Engineer: The target is a PilZ domain-containing protein from Sphingomonadales: MTSSTETTSRYQIVAQEDRCAPRASVAIPATLRPSGSSGFSVVVTDLSLAGFACQAVTGIKPGMLCWLTLPGLSGLQAEVVWNNGSMVGCAFARLLNQAVLDLVVSRYRMPQPPMG

The starting design is a 73-residue minibinder: PISLRENPEALARLIDGAEHLMAQGDIMEMKLSDDMRGTLERRGSRLDAVLRRGSETAIYRNFSVEELRRLPQ

A model of the two together, with the target as the first chain:
Amino acid sequence: MTSSTETTSRYQIVAQEDRCAPRASVAIPATLRPSGSSGFSVVVTDLSLAGFACQAVTGIKPGMLCWLTLPGLSGLQAEVVWNNGSMVGCAFARLLNQAVLDLVVSRYRMPQPPMG
Amino acid sequence: PISLRENPEALARLIDGAEHLMAQGDIMEMKLSDDMRGTLERRGSRLDAVLRRGSETAIYRNFSVEELRRLPQ
Repeated sequence: MTSSTETTSRYQIVAQEDRCAPRASVAIPATLRPSGSSGFSVVVTDLSLAGFACQAVTGIKPGMLCWLTLPGLSGLQAEVVWNNGSMVGCAFARLLNQAVLDLVVSRYRMPQPPMG
Repeated sequence: PISLRENPEALARLIDGAEHLMAQGDIMEMKLSDDMRGTLERRGSRLDAVLRRGSETAIYRNFSVEELRRLPQ
């Protein structure tokens, strides 16, 4: 792959938007099911169009496929991107619909007090 | 040689993981791309990383998330 600097006009905008994709701080009770396993009850603490984070479950490792079931939605396919021992972050196979994200975030957003 | 300049998605994933690791945890395993994996370790406000692709390994020590964001793409 050649240097990205020579192809940056369109791809730089996409990469910047992807890197800066807004994440909402949430507390969503959900089920995380690694492929080939039973589902685990988890709480999703970060959610964006591109992915989510929740508690690590037994045996989950980067590169595994998994399914996330949010309340009221069908299962969403994702891939595990990182695991820090206590949490995992995953990328959705397809970006979420913005309206779906907005609805879920509005119901489950963590309160943000006016003080630090 | 391992080059993040040639893999902007891997760099984006590394930055995202580093941000999460700075918020919580001491060590993080990552899949950065189809053929690249990494381990990040947080020591205070600084990070170390080992990136692997096939038989190649790159080791980066004592950097911050801000320095990572400034890497050429």

Where do they meet?

Analyst: Around target Trp82. The binder's first strand makes backbone hydrogen bonds with target Val81 and Asn83, while its second helix forms salt bridges with target Arg23 and Glu79. All structures and binding effects here are computed, not measured.

Engineer: Call the best design so far the parent sequence. What does changing binder histidine 20 to valine do?

Analyst: The design ranks lower. His20, in the second helix, rests against target Arg23 and Trp82; with valine, no reliable pose emerges. A short, branched side chain probably cannot replace the ring's packing.

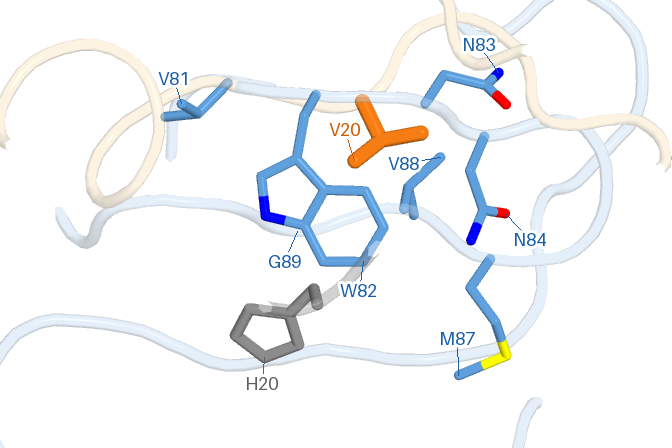
Histidine 20 to valine, overlaid on the parent's pose near target Trp82, with the old side chain gray, the new one orange and target residues blue. Here and below, any dashes link polar atoms that lie close in one sampled model; the discussion ignores those that don't recur across predictions.

Engineer: Glutamate 29 to aspartate, with glycine 38 to alanine?

Analyst: Computed binding goes up, and this becomes the parent sequence. In the first strand, Asp29 keeps glutamate's contact with target Pro62 and backbone bond to target Asn83. Position 38, in the second strand, has no lasting target contact either way, so the contacts don't explain the gain.

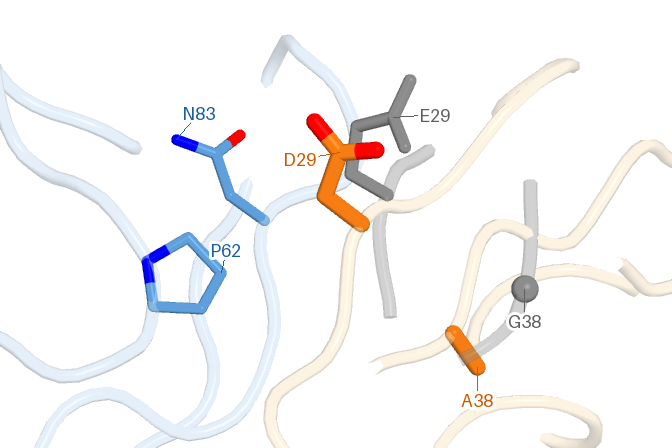
Glutamate 29 to aspartate and glycine 38 to alanine, with target Pro62 and Asn83.

Engineer: Methionine 30 to alanine?

Analyst: The modelled interface improves greatly, and the substitution is kept. This first-strand position still touches target Trp82, but the binder shifts. Its Asp16 gains a hydrogen bond to that tryptophan, while its His20 hydrogen-bonds to target Asp46 and meets target Ala53. Removing bulk may let the helix settle more favorably.

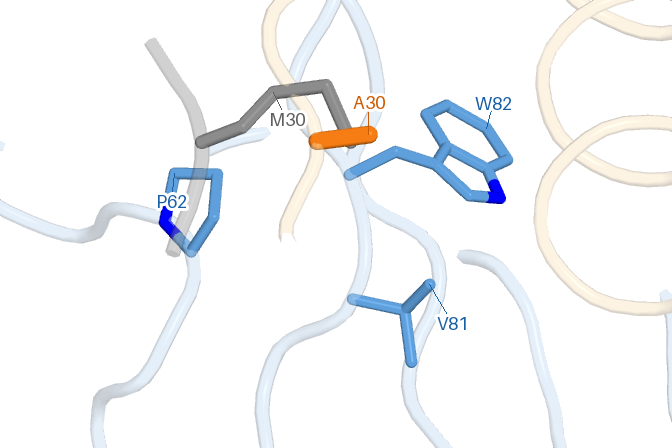
Methionine 30 to alanine, with target Pro62, Val81 and Trp82.

Engineer: Aspartate 29 to glutamate, with serine 55 to arginine?

Analyst: That ranks far lower. The pose moves, yet position 29 keeps its backbone bond to target Asn83, and loop position 55 has no stable target contact before or after. The contacts leave the loss unexplained.

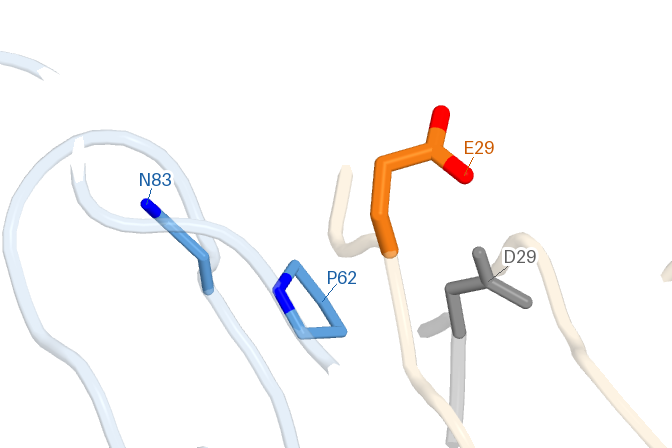
Aspartate 29 to glutamate, with target Pro62 and Asn83.

Engineer: Glutamate 19 to proline and leucine 71 to lysine?

Analyst: Computed binding drops sharply, with no dependable pose. Binder Glu19 forms a salt bridge with target Arg23, while loop residue Leu71 only grazes target Ile13. Proline removes that charge and could distort the second helix, though the substitutions' effects can't be separated.

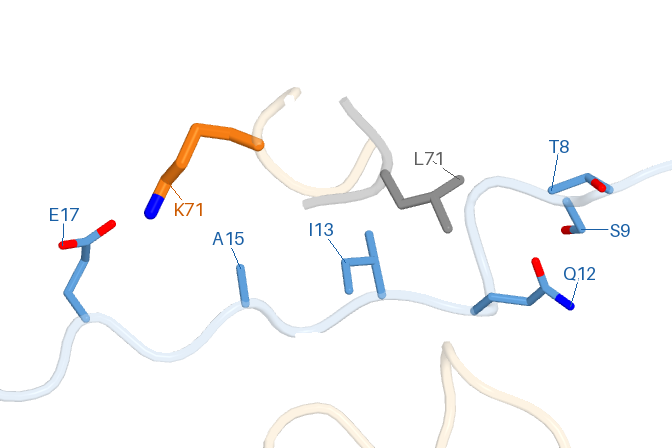
Leucine 71 to lysine, overlaid on the parent's pose near target Gln12 and Ile13.

Engineer: What about aspartate 29 to lysine?

Analyst: It underperforms heavily in silico. The backbone bond to target Asn83 survives, and in the shifted pose binder Arg37 even gains a hydrogen bond to the backbone of target Pro62. Charge reversal may be unfavorable here, but the contacts don't show why.

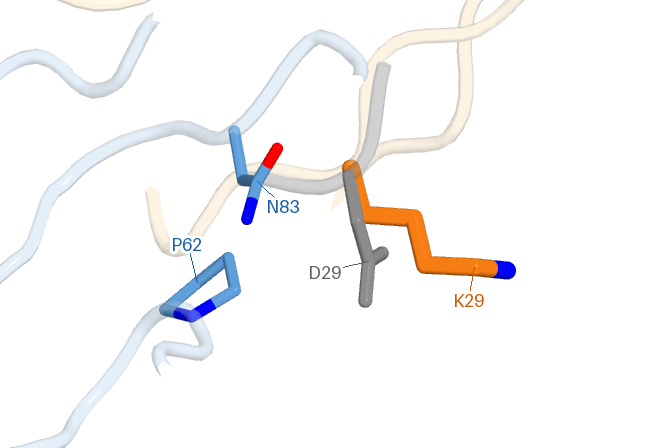
Aspartate 29 to lysine near target Pro62 and Asn83, with the parent overlaid on the new pose.

Engineer: Glutamate 9 to leucine, aspartate 26 to glutamate and aspartate 29 to glutamate?

Analyst: This design ranks higher and becomes the parent sequence. Neither helix position 9 nor loop position 26 engages the target steadily, before or after, and position 29 keeps its backbone bond. The pose shifts, and binder His20 loses contact with target Ala53. None of that explains the gain. Glu29 also appears in the much poorer design with Arg55, so it can't be judged apart from its companions.

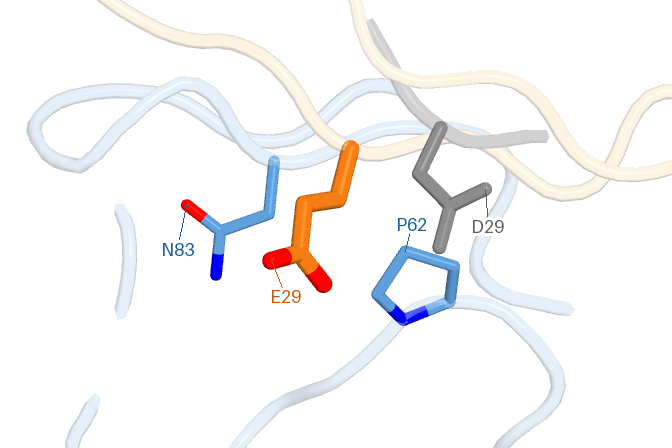
Aspartate 29 to glutamate, beside target Pro62 and Asn83.

Engineer: Alanine 30 to phenylalanine, with lysine 31 to tyrosine?

Analyst: The modelled interface deteriorates severely, and the binder can't be placed reliably. In the parent's first strand, Ala30 meets target Trp82. Binder Lys31 lies against target Pro62, forms a salt bridge with target Glu79 and pairs backbones with target Val81. Tyrosine forfeits the charge, and phenylalanine may crowd the tryptophan; either could matter.

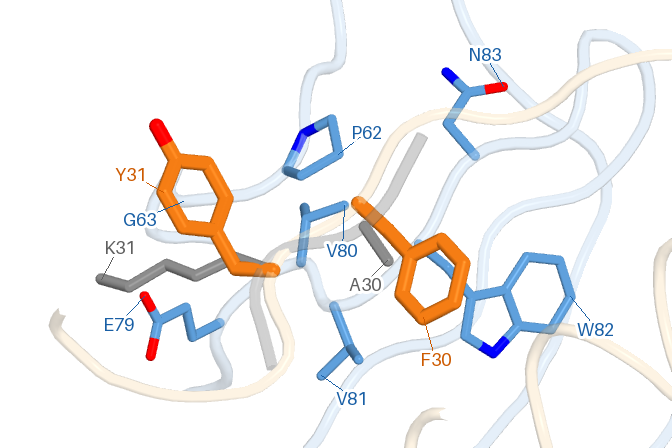
Alanine 30 to phenylalanine and lysine 31 to tyrosine, overlaid on the parent's pose near target Pro62, Glu79 and Trp82.

Engineer: Proline 1 to glutamine?

Analyst: The ranking is essentially unchanged, so the parent sequence stays. Neither residue at this terminus holds a contact with the target.

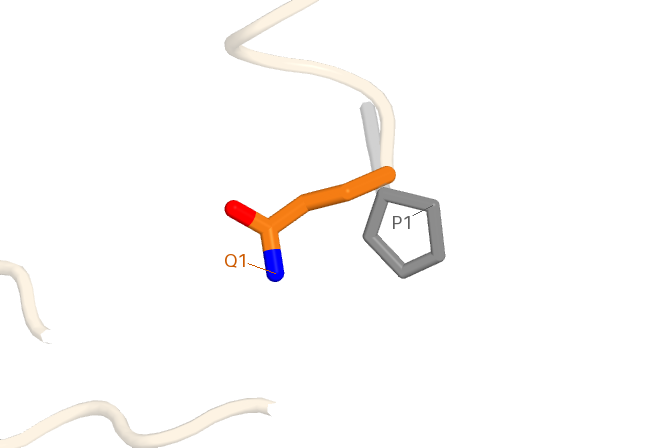
Proline 1 to glutamine, with the parent overlaid on the new pose and no target residue close enough to draw.

Engineer: Aspartate 16 to serine and alanine 30 to glutamate?

Analyst: Computed binding falls steeply, leaving no trustworthy pose. Binder Asp16 links the helix to target Arg23 by a salt bridge and to target Trp82 by a hydrogen bond. Serine cannot keep the bridge, and glutamate puts a larger, charged group where alanine meets the tryptophan. Both are plausible causes.

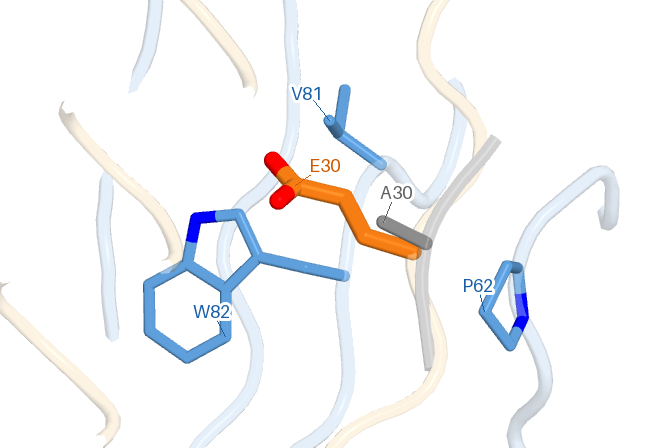
Alanine 30 to glutamate, overlaid on the parent's pose near target Val81 and Trp82.

Engineer: Proline 1 to glutamine, serine 55 to arginine and proline 72 to alanine?

Analyst: The design ranks about level and isn't adopted. All three are loop positions without persistent target contacts in the parent, and afterward only Ala72 brushes target Arg19. Arg55 is tolerated here, which argues against blaming it alone for the earlier loss.

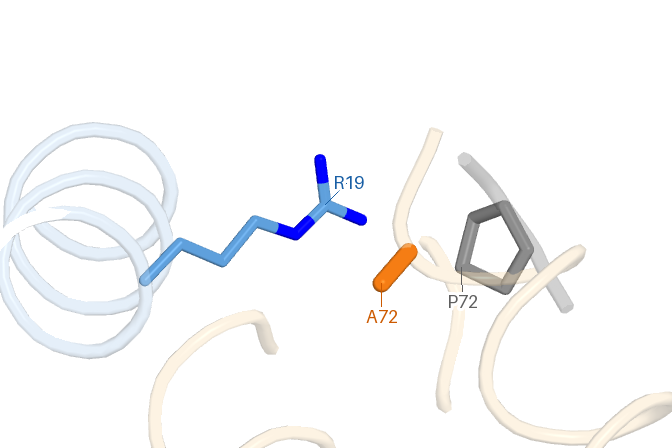
Proline 72 to alanine, with target Arg19.

Engineer: Glycine 17 to lysine, glutamate 29 to arginine and lysine 31 to arginine?

Analyst: It ranks far below the parent sequence, with its placement uncertain. Helix residue Gly17 lightly touches target Trp82, so lysine may not fit. Position 29, backbone-bonded to target Asn83 in the parent, turns positive again. Arg31 keeps the charge that pairs with target Glu79 but changes its geometry. No single cause is isolated.

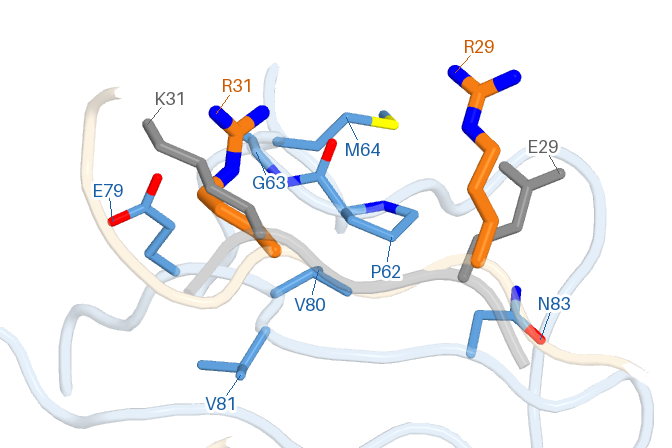
Glutamate 29 to arginine and lysine 31 to arginine, overlaid on the parent's pose near target Pro62, Glu79 and Asn83.

Engineer: Leucine 21 to isoleucine, alanine 30 to serine and lysine 31 to tyrosine?

Analyst: In silico it underperforms by a wide margin and has no convincing pose. Binder Leu21 only skims target Asn84, though isoleucine suits a helix less well. Serine adds polarity against target Trp82, and tyrosine removes the salt bridge to target Glu79. Both Tyr31 designs fare poorly, but both also alter position 30.

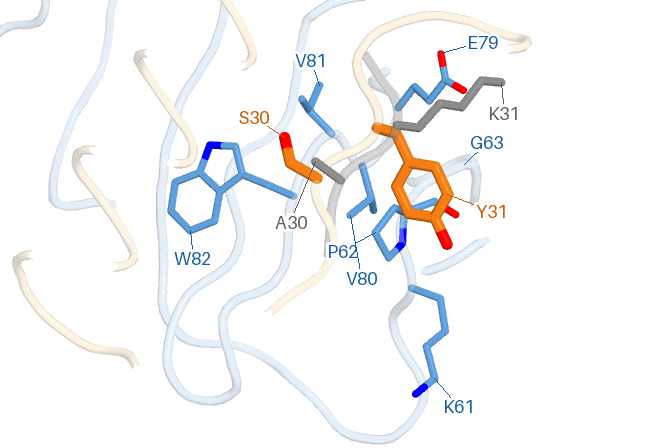
Alanine 30 to serine and lysine 31 to tyrosine, overlaid on the parent's pose near target Pro62, Glu79 and Trp82.

Engineer: Aspartate 16 to glutamate, isoleucine 27 to glutamate and glutamate 29 to aspartate?

Analyst: The modelled interface deteriorates greatly, with no clear pose. A longer acid at 16 may misalign the bonds to target Arg23 and Trp82. First-strand Ile27, at the fringe of target Asn83, Asn84 and Gly85, gives way to a charged residue. Asp29 supports the backbone bond in earlier parents, making it a less likely cause.

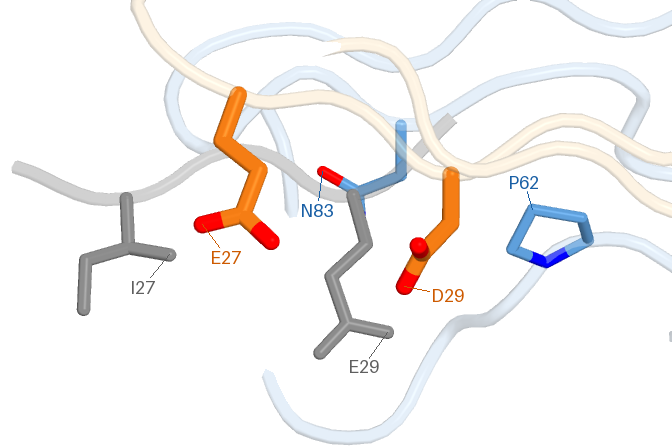
Isoleucine 27 to glutamate and glutamate 29 to aspartate, with target Pro62 and Asn83.

Engineer: Serine 55 to arginine and proline 72 to alanine, as a pair?

Analyst: Computed binding holds about steady, and the parent sequence remains. Position 55 still has no regular target contact. Binder Ala72 gains a backbone hydrogen bond to target Arg19, so an added bond need not raise the ranking.

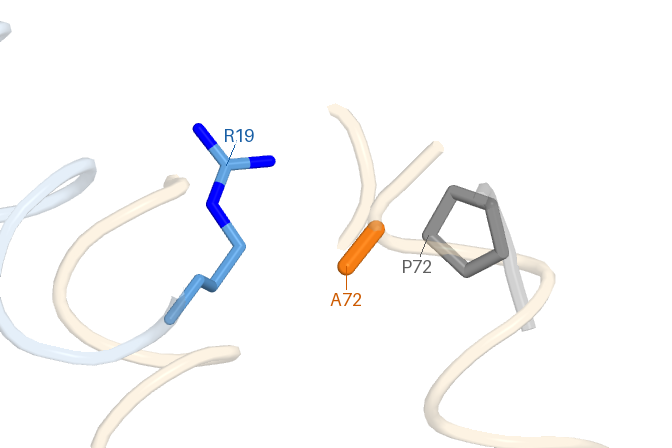
Proline 72 to alanine, beside target Arg19.

Engineer: Glutamate 41 to arginine?

Analyst: It ranks much the same and isn't kept. Neither side chain at this second-strand position contacts the target consistently, which probably explains why reversing the charge matters little.

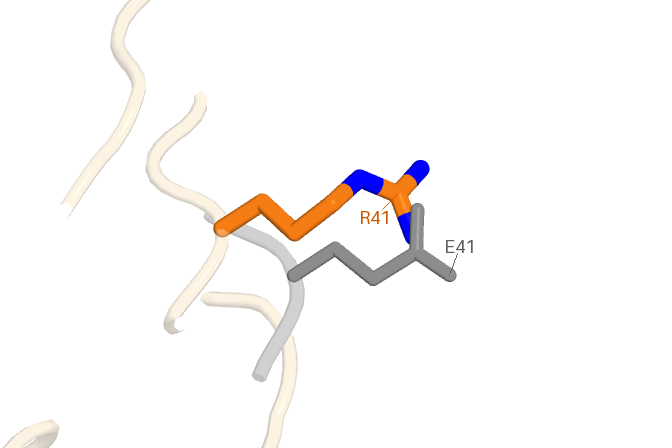
Glutamate 41 to arginine, with no target residue close enough to draw.

Engineer: Aspartate 16 to phenylalanine, with glutamine 24 to aspartate?

Analyst: Computed binding goes down sharply, and no credible pose remains. Phenylalanine cannot make aspartate's polar bonds to target Arg23 and Trp82. Binder loop residue Gln24 has a backbone hydrogen bond with target Asn84, and both touches and hydrogen-bonds to target Ser86, which a shorter acid may not reach. Either substitution could be responsible.

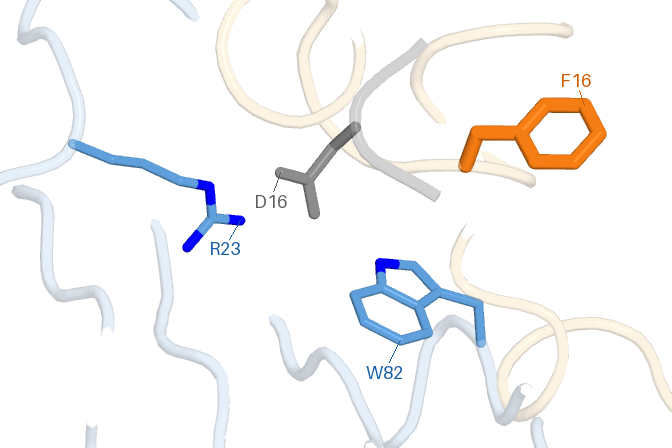
Aspartate 16 to phenylalanine, overlaid on the parent's pose near target Arg23 and Trp82.

Engineer: Which design is best overall?

Analyst: The one carrying glutamate 9 to leucine, aspartate 26 to glutamate, methionine 30 to alanine and glycine 38 to alanine, with position 29 back at glutamate: PISLRENPLALARLIDGAEHLMAQGEIMEAKLSDDMRATLERRGSRLDAVLRRGSETAIYRNFSVEELRRLPQ

It ranks far above the start, and its interface is predicted with confidence.

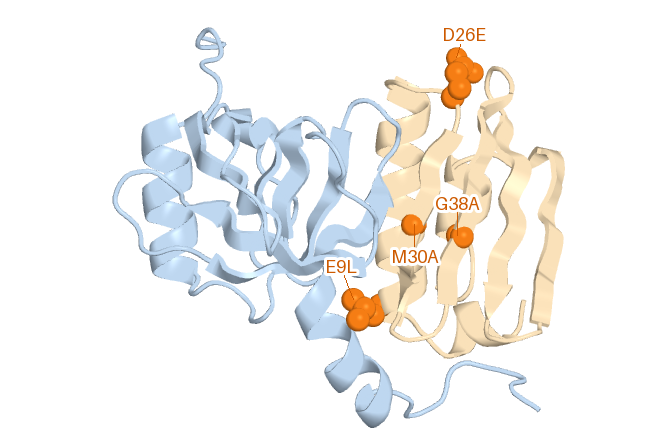
The final complex, with the target pale blue, the binder pale orange and side chains that differ from the start as orange spheres.

Engineer: So what does this target want from a binder?

Analyst: The predictions favor a helix and strand gathered around target Trp82, with binder His20, Met28 and Ala30 against it and the strand backbone paired with target Val81 and Asn83. The clearest lessons come from single substitutions: small alanine over methionine at 30, histidine over valine at 20, and an acid over lysine at 29.

They also favor a short acid at binder position 16 for target Arg23 and Trp82, glutamine at 24 for target Asn84 and Ser86, and lysine at 31 for target Pro62 and Glu79, although that evidence comes from contacts and combined substitutions. With the same caution, they argue against bulk or polarity at 30, a large residue at 17 and proline in the middle of the second helix. The substitutions at binder positions 1, 41 and 72 make little predicted difference.